Redesigning a minibinder against a Flavonifractor toxin subunit

Our target is the toxin subunit of a toxin-antitoxin system from Flavonifractor.

Here is its sequence: MTIIKINPLETGQHPIQSQSGRRACWLEGYIEVPAHLHDAVWATYGWCDLKIEEGKLVGITPTERPPGPEPEPEPSPLDRLEALEEALAQTDETAIALFESQAEQASINAQQDDALLDIYDMLGG

And here is the starting design, a minibinder of 90 residues: SMALRDYRDAHDRLALEAEDMEFNPLLHKADVAVDAFDETQDEKHLDRIAGLIRQMARRVRRASPEVQRLFREFRAAFLRLRAAFRRANS

Predicted complex (target, then binder):
């Protein structure tokens, strides 16, 4: 389910989010985006005007986006090292959580191999 | 399954707090992929989520401590979901 904030931020941008485990909009100040408008709404990145009739979103009109911030630079060597250190710390937390949640009967060697491959995938992109 | 439910709950907690239009589209793509995974049981959709999580991780570094904590919980729920799937299909 996709929901959009009815009142935009001060910038004019409407926050948009997905709700994975909910079937109806329950968040105050948000309105459900019908399925046929999903792609159109997400493509605006929240830079749009909403057309609401009888409490339902019936349409959107894209507005002009302000100039974006400068692109984020590529990660520096220090940033890559920091990301690596964080990924290694998260691997320890993940291994503990998997062990605790999956019972001690699971093959530890197979899980270690999978976790190592996942780390390399996450680090190497 | 419990792992899928836990994944969806972690997703929703993160989505409520993030409110960042550089981050939210990535989380939405992950939600589309998990629905495709639920329908097809094809691991390629979990591979898609793993790639999106790597992109989210880079953006989350500048988020609040609460969003960073919720992201770690979301990633952990994903890894448990994938591990459970792989175990069931080994």
């Amino acid at each position: 389910m996709t929901i959009i904030k009815i009142n935009p931020l001060e910038t004019g941008q409407h926050p948009i989010q997905s709700q994975s485990g909910r079937r109806a909009c329950w968040l105050e100040g948000y309105i459900e985006v019908p399925a046929h408008l999903h792609d159109a709404v997400w493509a605006t990145y929240g830079w749009c005007d909403l057309k609401i009739e009888e409490g339902k979103l019936v349409g959107i009109t894209p507005t002009e986006r302000p100039p974006g911030p400068e692109p984020e630079p590529e990660p520096s060597p220090l940033d890559r090292l920091e990301a690596l250190e964080e990924a290694l710390a998260q691997t320890d937390e993940t291994a503990i959580a998997l062990f605790e949640s999956q019972a001690e009967q699971a093959s530890i060697n197979a899980q270690q191999d999978d976790a190592l491959l996942d780390i390399y995938d996450m680090l190497g992109g | 399954s419990m792992a899928l439910r836990d994944y969806r709950d972690a997703h929703d907690r993160l989505a409520l707090e993030a409110e960042d239009m550089e981050f939210n589209p990535l989380l939405h793509k992950a939600d589309v992929a998990v629905d495709a995974f639920d329908e097809t049981q094809d691991e390629k959709h979990l591979d898609r989520i793993a790639g999106l999580i790597r992109q989210m991780a880079r953006r989350v570094r500048r988020a609040s401590p609460e969003v960073q904590r919720l992201f770690r919980e979301f990633r952990a729920a994903f890894l448990r979901l994938r591990a459970a799937f792989r175990r069931a299909n080994s």

Every verdict on binding is a prediction drawn from a modeled interface, so structures and outcomes alike are computed rather than measured.

We begin with D12Q. In the binder's first helix, D12 lies against target Q19 and S20 and hydrogen bonds to the backbone of S20 and G21. Computed binding goes down sharply, and the starting sequence remains our working design. The variant has no reliable placement on the target; glutamine may be too long to sit so close to that backbone.

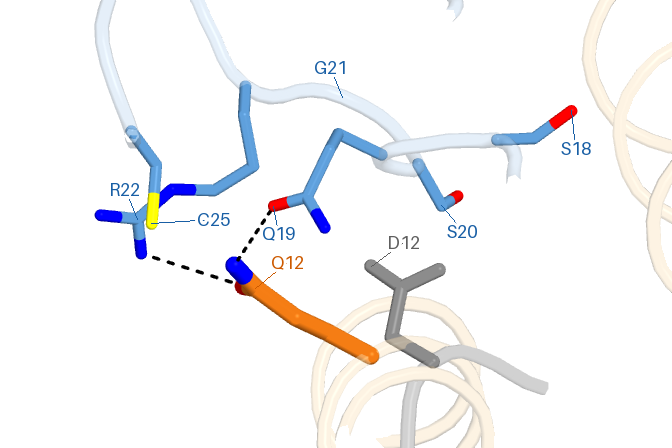
D12Q beside target Q19, S20 and G21, with the old side chain gray, the new one orange and target residues blue. Dashes in these pictures mark polar contacts in a single prediction; some don't hold up in repeat predictions, and the text doesn't count them.

Round two is R8N+V34N. Binder R8, also in the first helix, hydrogen bonds to the side chain and backbone of target S20, which V34 in the second helix only grazes. The calculation strongly disfavors the pair and finds no convincing arrangement. Losing the arginine's reach is a plausible cause, though we cannot separate the substitutions.

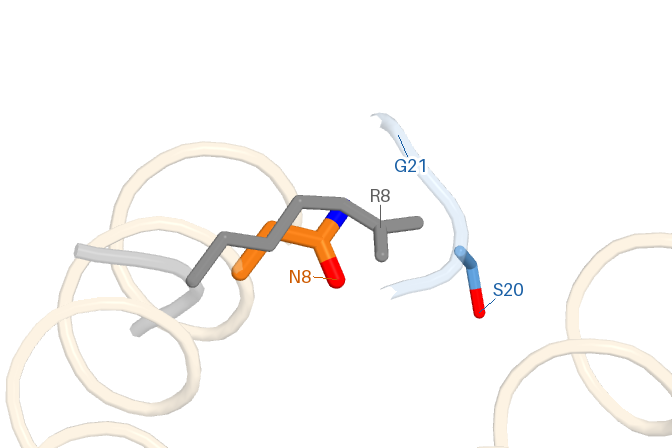
R8N with target S20 and G21.

Next comes H11L+A15T, both in the first helix. H11 rests on target S18 and S20, and A15 brushes Q17 through Q19. This is expected to be a much weaker binder, and it leaves no trustworthy model to inspect. Leucine may suit the polar surface poorly, or the branched threonine may crowd it.

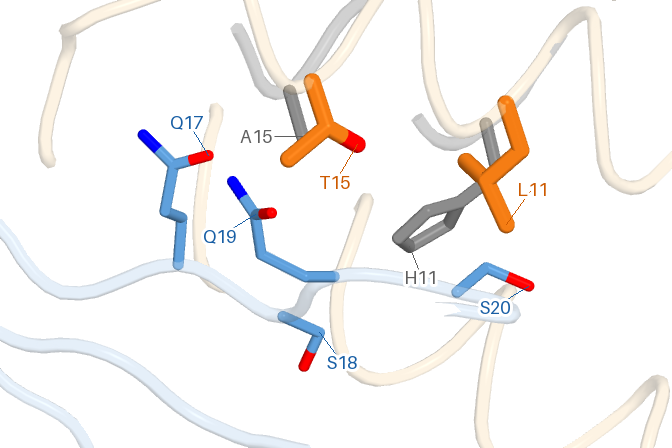
H11L+A15T along target Q17 to S20.

Round four tries D12N, replacing the aspartate that bonds to the target backbone at S20 and G21. Computed binding goes up, and this becomes the working design. N12 still touches Q19 and S20 and keeps the backbone bond to S20, though not to G21. The binder shifts, so that its H11 gains a hydrogen bond to the backbone of target S18 while R8 loses its backbone bond to S20. Since glutamine is also neutral, removing the charge cannot be the whole story. The site seems to prefer an amide of aspartate's length.

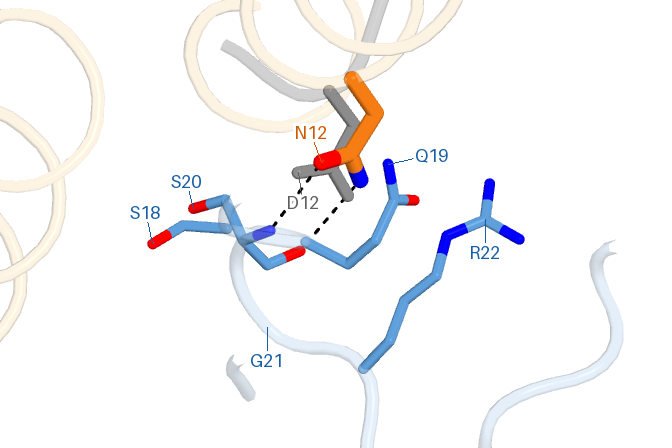
D12N facing target S18 to R22.

Now consider H11F+D31E. H11 has that new bond to target S18, while D31, in the second helix, touches S18 and hydrogen bonds to S20. The pair is disfavored by the calculation. E31 keeps the aspartate's contacts, whereas F11 lies on both serines without the backbone bond, and binder A15 leaves target Q17. Either the lost bond or the longer acid could be responsible.

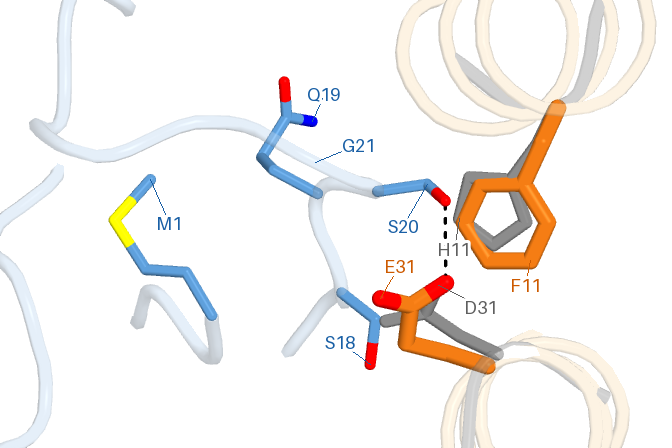
H11F+D31E near target S18 and S20, with the old binder laid onto the new pose.

Round six, D31P, changes only that aspartate beside target S18 and S20. Computed binding drops steeply, with no dependable model of the complex. Proline cannot make the side-chain hydrogen bond, and it probably distorts the helix too.

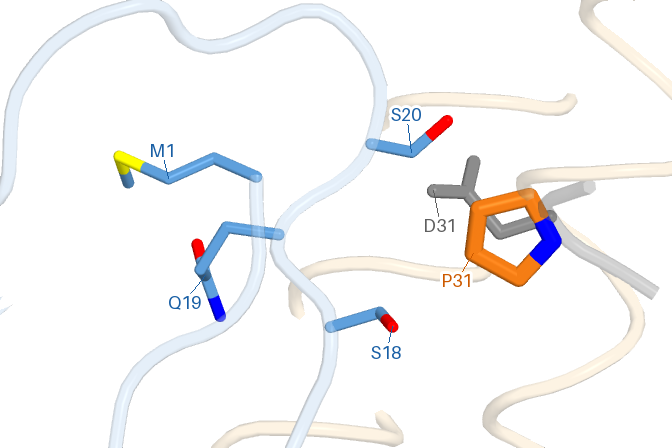
D31P near target S18 to S20, with the variant laid onto the earlier design's pose.

Staying in the second helix, we have N24Q+P25Y. N24 hydrogen bonds to the backbone of target I16 and touches W42, and P25 sits against W42 and Y45. The result is expected to be a stronger binder, so both substitutions join D12N in the working design. Q24 gives up the backbone bond and lies on Q17 and W42, while Y25 keeps the proline's partners. As the binder resettles, its E22 reaches target Y45, though M21 loses touch with W42 and H28 loses its hydrogen bond there. Tyrosine may offer the aromatic patch more surface, and removing proline may ease the helix, but the credit belongs to the pair.

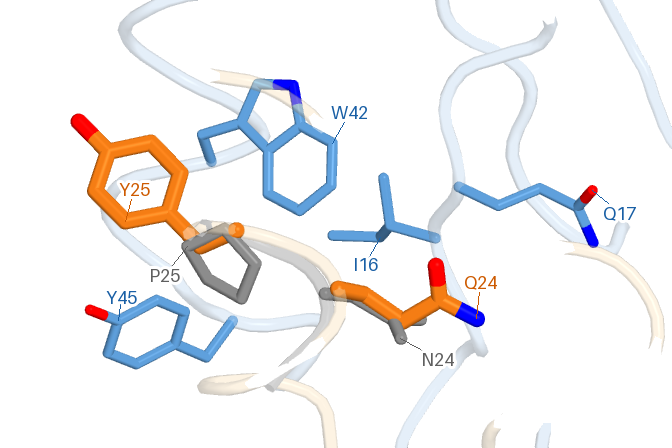
N24Q+P25Y with target I16, Q17, W42 and Y45, the old binder laid onto the new pose.

Round eight is R58G, at a third-helix arginine with no lasting target contact. Computed binding is about the same, and we keep the working design. Glycine finds no partner either, which suggests this side chain matters little to the interface.

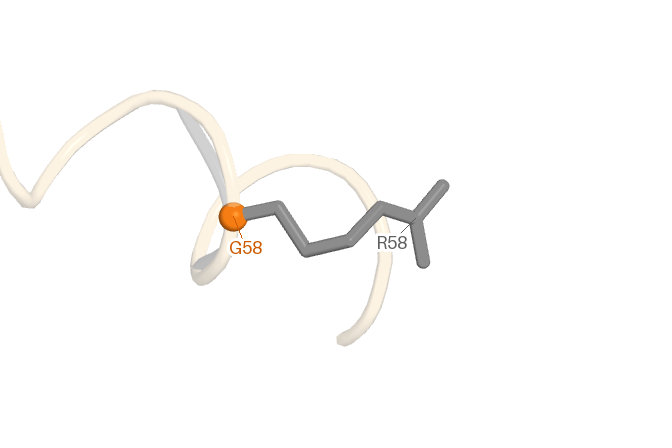
R58G, with the old binder laid onto the new pose and no target residue close enough to draw.

Back in the first helix, R8S replaces an arginine that now hydrogen bonds to target S20 and lies across S20 and G21. The calculation disfavors it heavily. Serine still bonds to S20 but misses G21. Although some new contacts form elsewhere, binder A15 leaves target Q17 and binder H28 loses a hydrogen bond to S18. Apparently a bond to S20 is not enough, and the long side chain helps seat the binder.

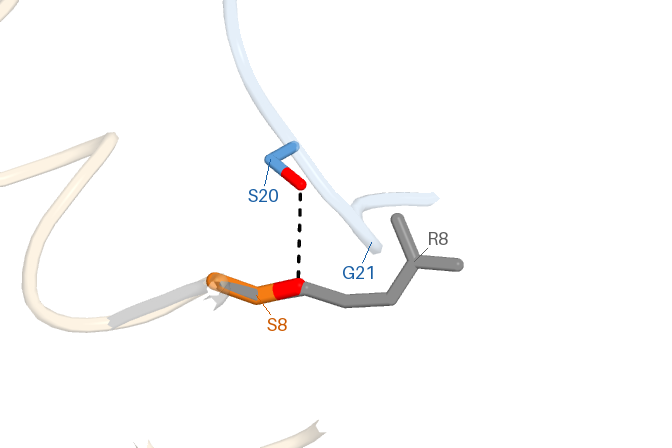
R8S beside target S20 and G21, the old binder laid onto the new pose.

Round ten takes us to the fourth helix with L79K, where the leucine just brushes target A89. Predicted binding hardly moves, and the substitution is not kept. Lysine makes no stable contact, so this position looks peripheral.

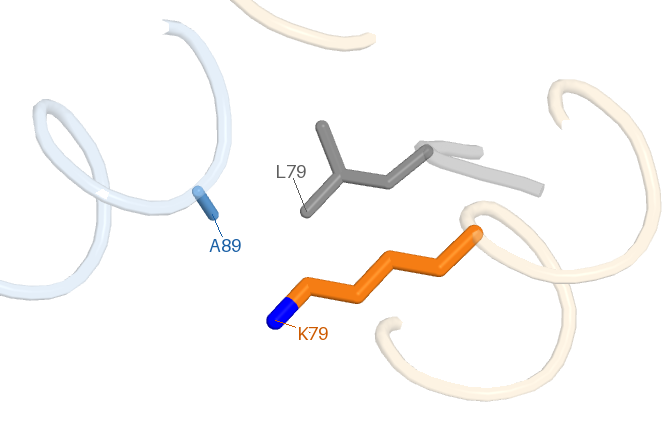
L79K near target A89.

Then we have L16W+R61N. L16, in the first helix, rests on target L27, and R61, in the third, forms a salt bridge with target D79. Computed binding goes far down. W16 meets target W26 instead of L27, and N61 has no steady partner. The added bulk, the lost charge pair or both could explain it.

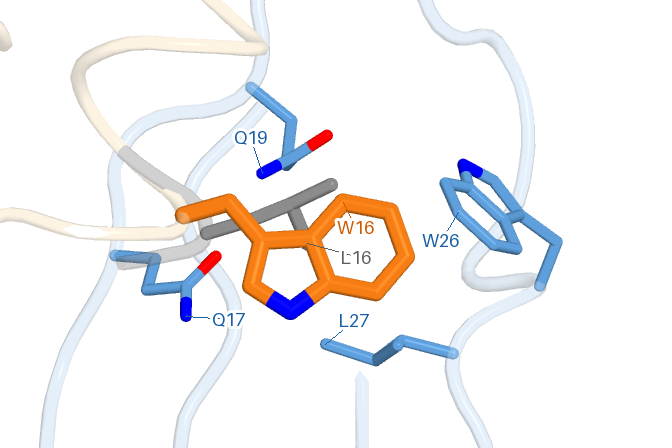
L16W among target Q17, Q19, W26 and L27.

Round twelve is A15Q+Q24Y. A15 sits against target Q17 and hydrogen bonds to it through its own backbone, while Q24 touches Q17 and W42. We get what is expected to be a far weaker binder. Q15 adds hydrogen bonds to target S18, but Y24 keeps only W42, and binder L16 and M21 come away from target L27 and P15, respectively. Larger side chains may be gaining polar contacts at the cost of nonpolar packing.

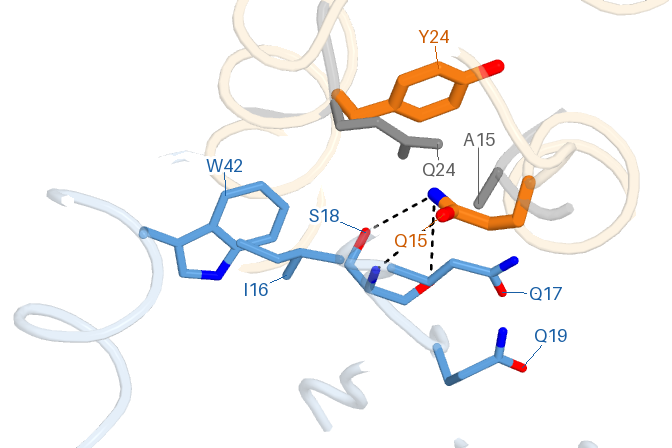
A15Q+Q24Y with target I16 to Q19 and W42, the old binder laid onto the new pose.

With Q24S+H28V, we change the glutamine on target Q17 and W42, along with a second-helix histidine that touches W42 and hydrogen bonds to S18. The calculation comes out strongly against this. S24 only skims I16 and W42, while V28 keeps the histidine's neighbors without the bond. Binder H11 also trades its backbone bond to S18 for a side-chain one. The shorter residues probably support this region less well.

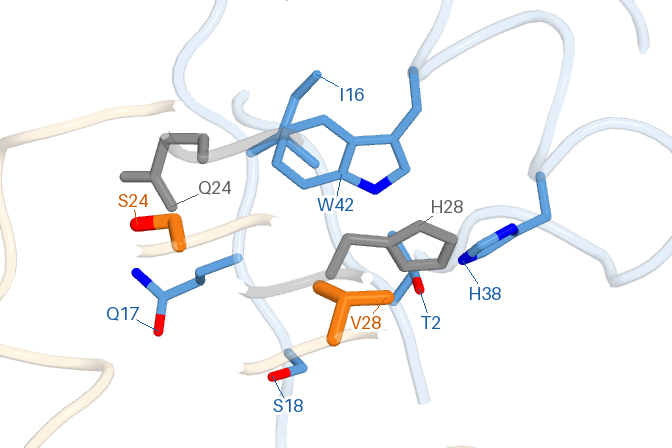
Q24S+H28V near target I16, Q17, S18 and W42.

Round fourteen is H11F+V34L. H11 bonds to the backbone of target S18 and touches S18 and S20, while V34 is at the very edge of S20. Computed binding stays roughly level, and the working design stands. F11 covers both serines, and L34 remains marginal. So the histidine's bond appears dispensable here. That casts some suspicion on D31E in round five, although the surrounding design was different.

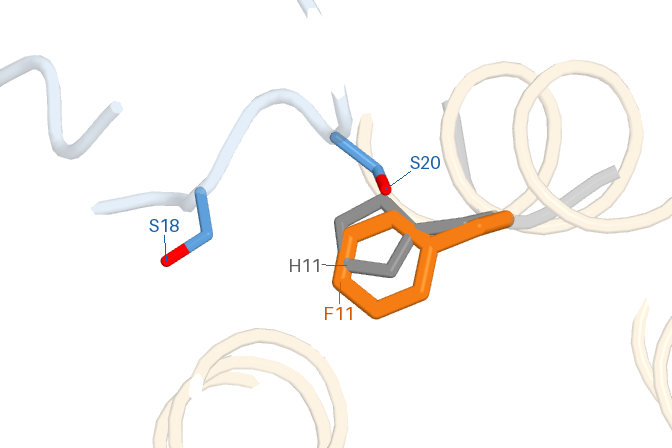
H11F against target S18 and S20, the old binder laid onto the new pose.

Next, H28V+R61N replaces the histidine on target S18 and W42 and the arginine paired with target D79. Computed binding falls a long way. V28 stays in contact without its hydrogen bond, and N61 merely grazes target E85. Each substitution has now appeared in two heavily disfavored pairs, which suggests these polar interactions matter, but neither has been tested alone.

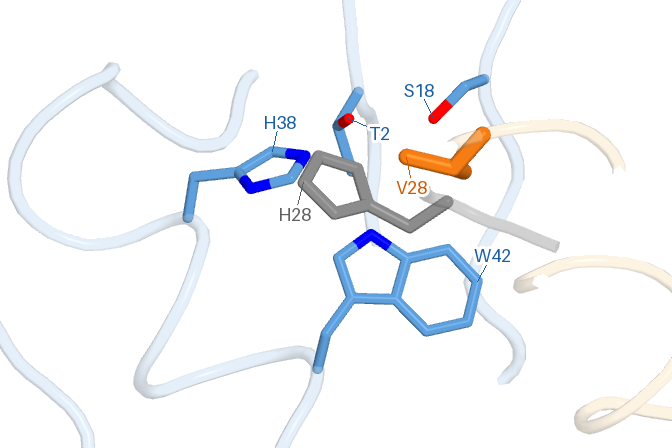
H28V among target T2, S18, H38 and W42.

Round sixteen, R75K, concerns a fourth-helix arginine with no consistent partner on the target. The calculation is essentially indifferent, and R75 stays. Lysine keeps the charge and likewise makes no regular contact, which probably explains the result.

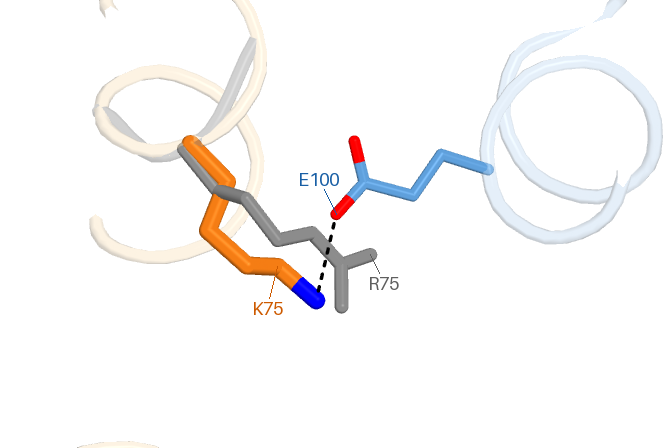
R75K near target E100, the old binder laid onto the new pose.

Now take D6E+R62G, in the first and third helices. Neither residue holds a steady target contact in the working design, although R62 paired with target E72 at the start. Computed binding goes down. The new residues make no steady contacts either, but the binder shifts: A15 leaves target Q17, and H28 loses its hydrogen bond to target S18 as H11 and Q24 gain bonds there. Contacts at the substituted sites don't explain the drop.

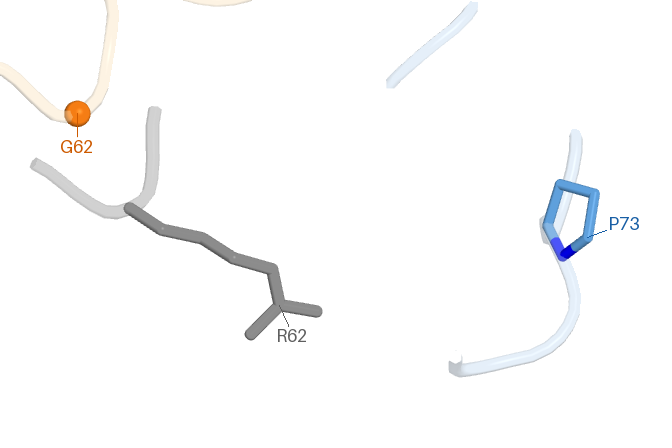
R62G near target P73.

Round eighteen is L16V+D31I, changing the leucine on target L27 and the aspartate bonded to target S20. This variant is expected to be a weaker binder. V16 no longer reaches L27, and I31 lies on S18 and Q19 with no hydrogen bond. Binder R8, H11 and A15 lose packing too, so the pair may unseat the first helix.

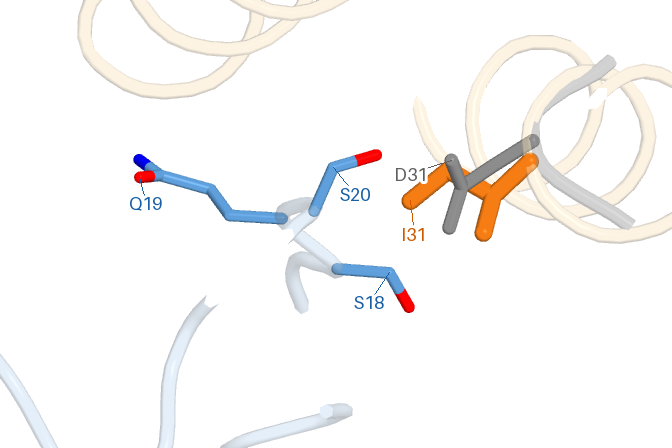
D31I beside target S18, Q19 and S20, the old binder laid onto the new pose.

Round nineteen tests R62G alone, again at an arginine without a steady target partner. It is disfavored by the calculation. The same contacts rearrange as in round seventeen, so D6E is not needed for that effect. Glycine may loosen the third helix here, but it was tolerated at position 58, and the cause remains uncertain.

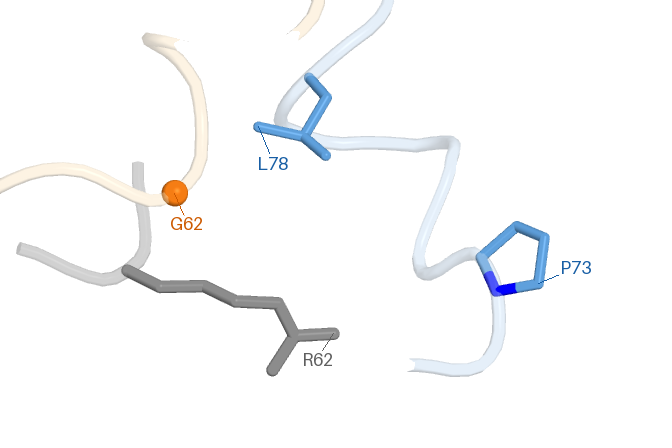
R62G with target P73 and L78.

The best design overall is therefore D12N+N24Q+P25Y. Its computed binding is far above that of the start, and its interface is predicted with confidence.

Here is its sequence: SMALRDYRDAHNRLALEAEDMEFQYLLHKADVAVDAFDETQDEKHLDRIAGLIRQMARRVRRASPEVQRLFREFRAAFLRLRAAFRRANS

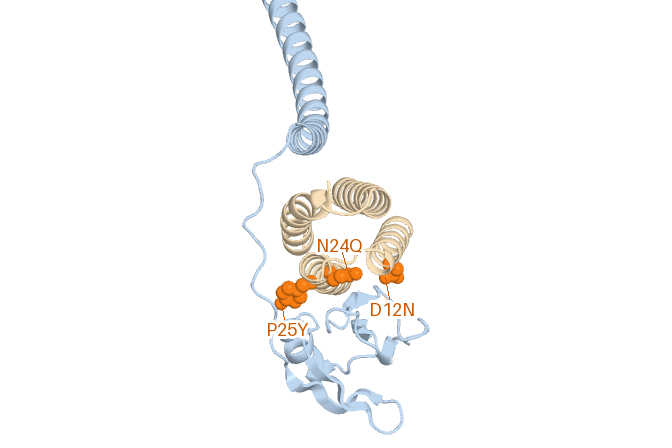
The whole final complex, with the target pale blue, the binder pale orange and the side chains of D12N+N24Q+P25Y as orange spheres.

So what does this target want? Along its polar stretch from Q17 to G21, the predictions favor binder side chains of well-matched length: a long arginine at 8, a short amide at 12, a small alanine at 15, and histidine at 28 and aspartate at 31 to hydrogen bond with target S18 and S20. Position 11 seems to suit a ring, either histidine or, in the improved design, phenylalanine. Around target W42 and Y45, they favor glutamine at 24 together with tyrosine at 25, supported by binder M21 and E22. They also favor keeping leucine at 16 against target L27 and arginine at 61 opposite target D79, though the evidence for these, as for 11, 15 and 28, comes from paired substitutions.

The predictions advise against lengthening position 12, shortening 8, or placing proline at 31 or glycine at 62. More tentatively, they disfavor added bulk at 15 and 16, serine or tyrosine at 24, and nonpolar replacements for the hydrogen-bonding side chains at 28 and 31.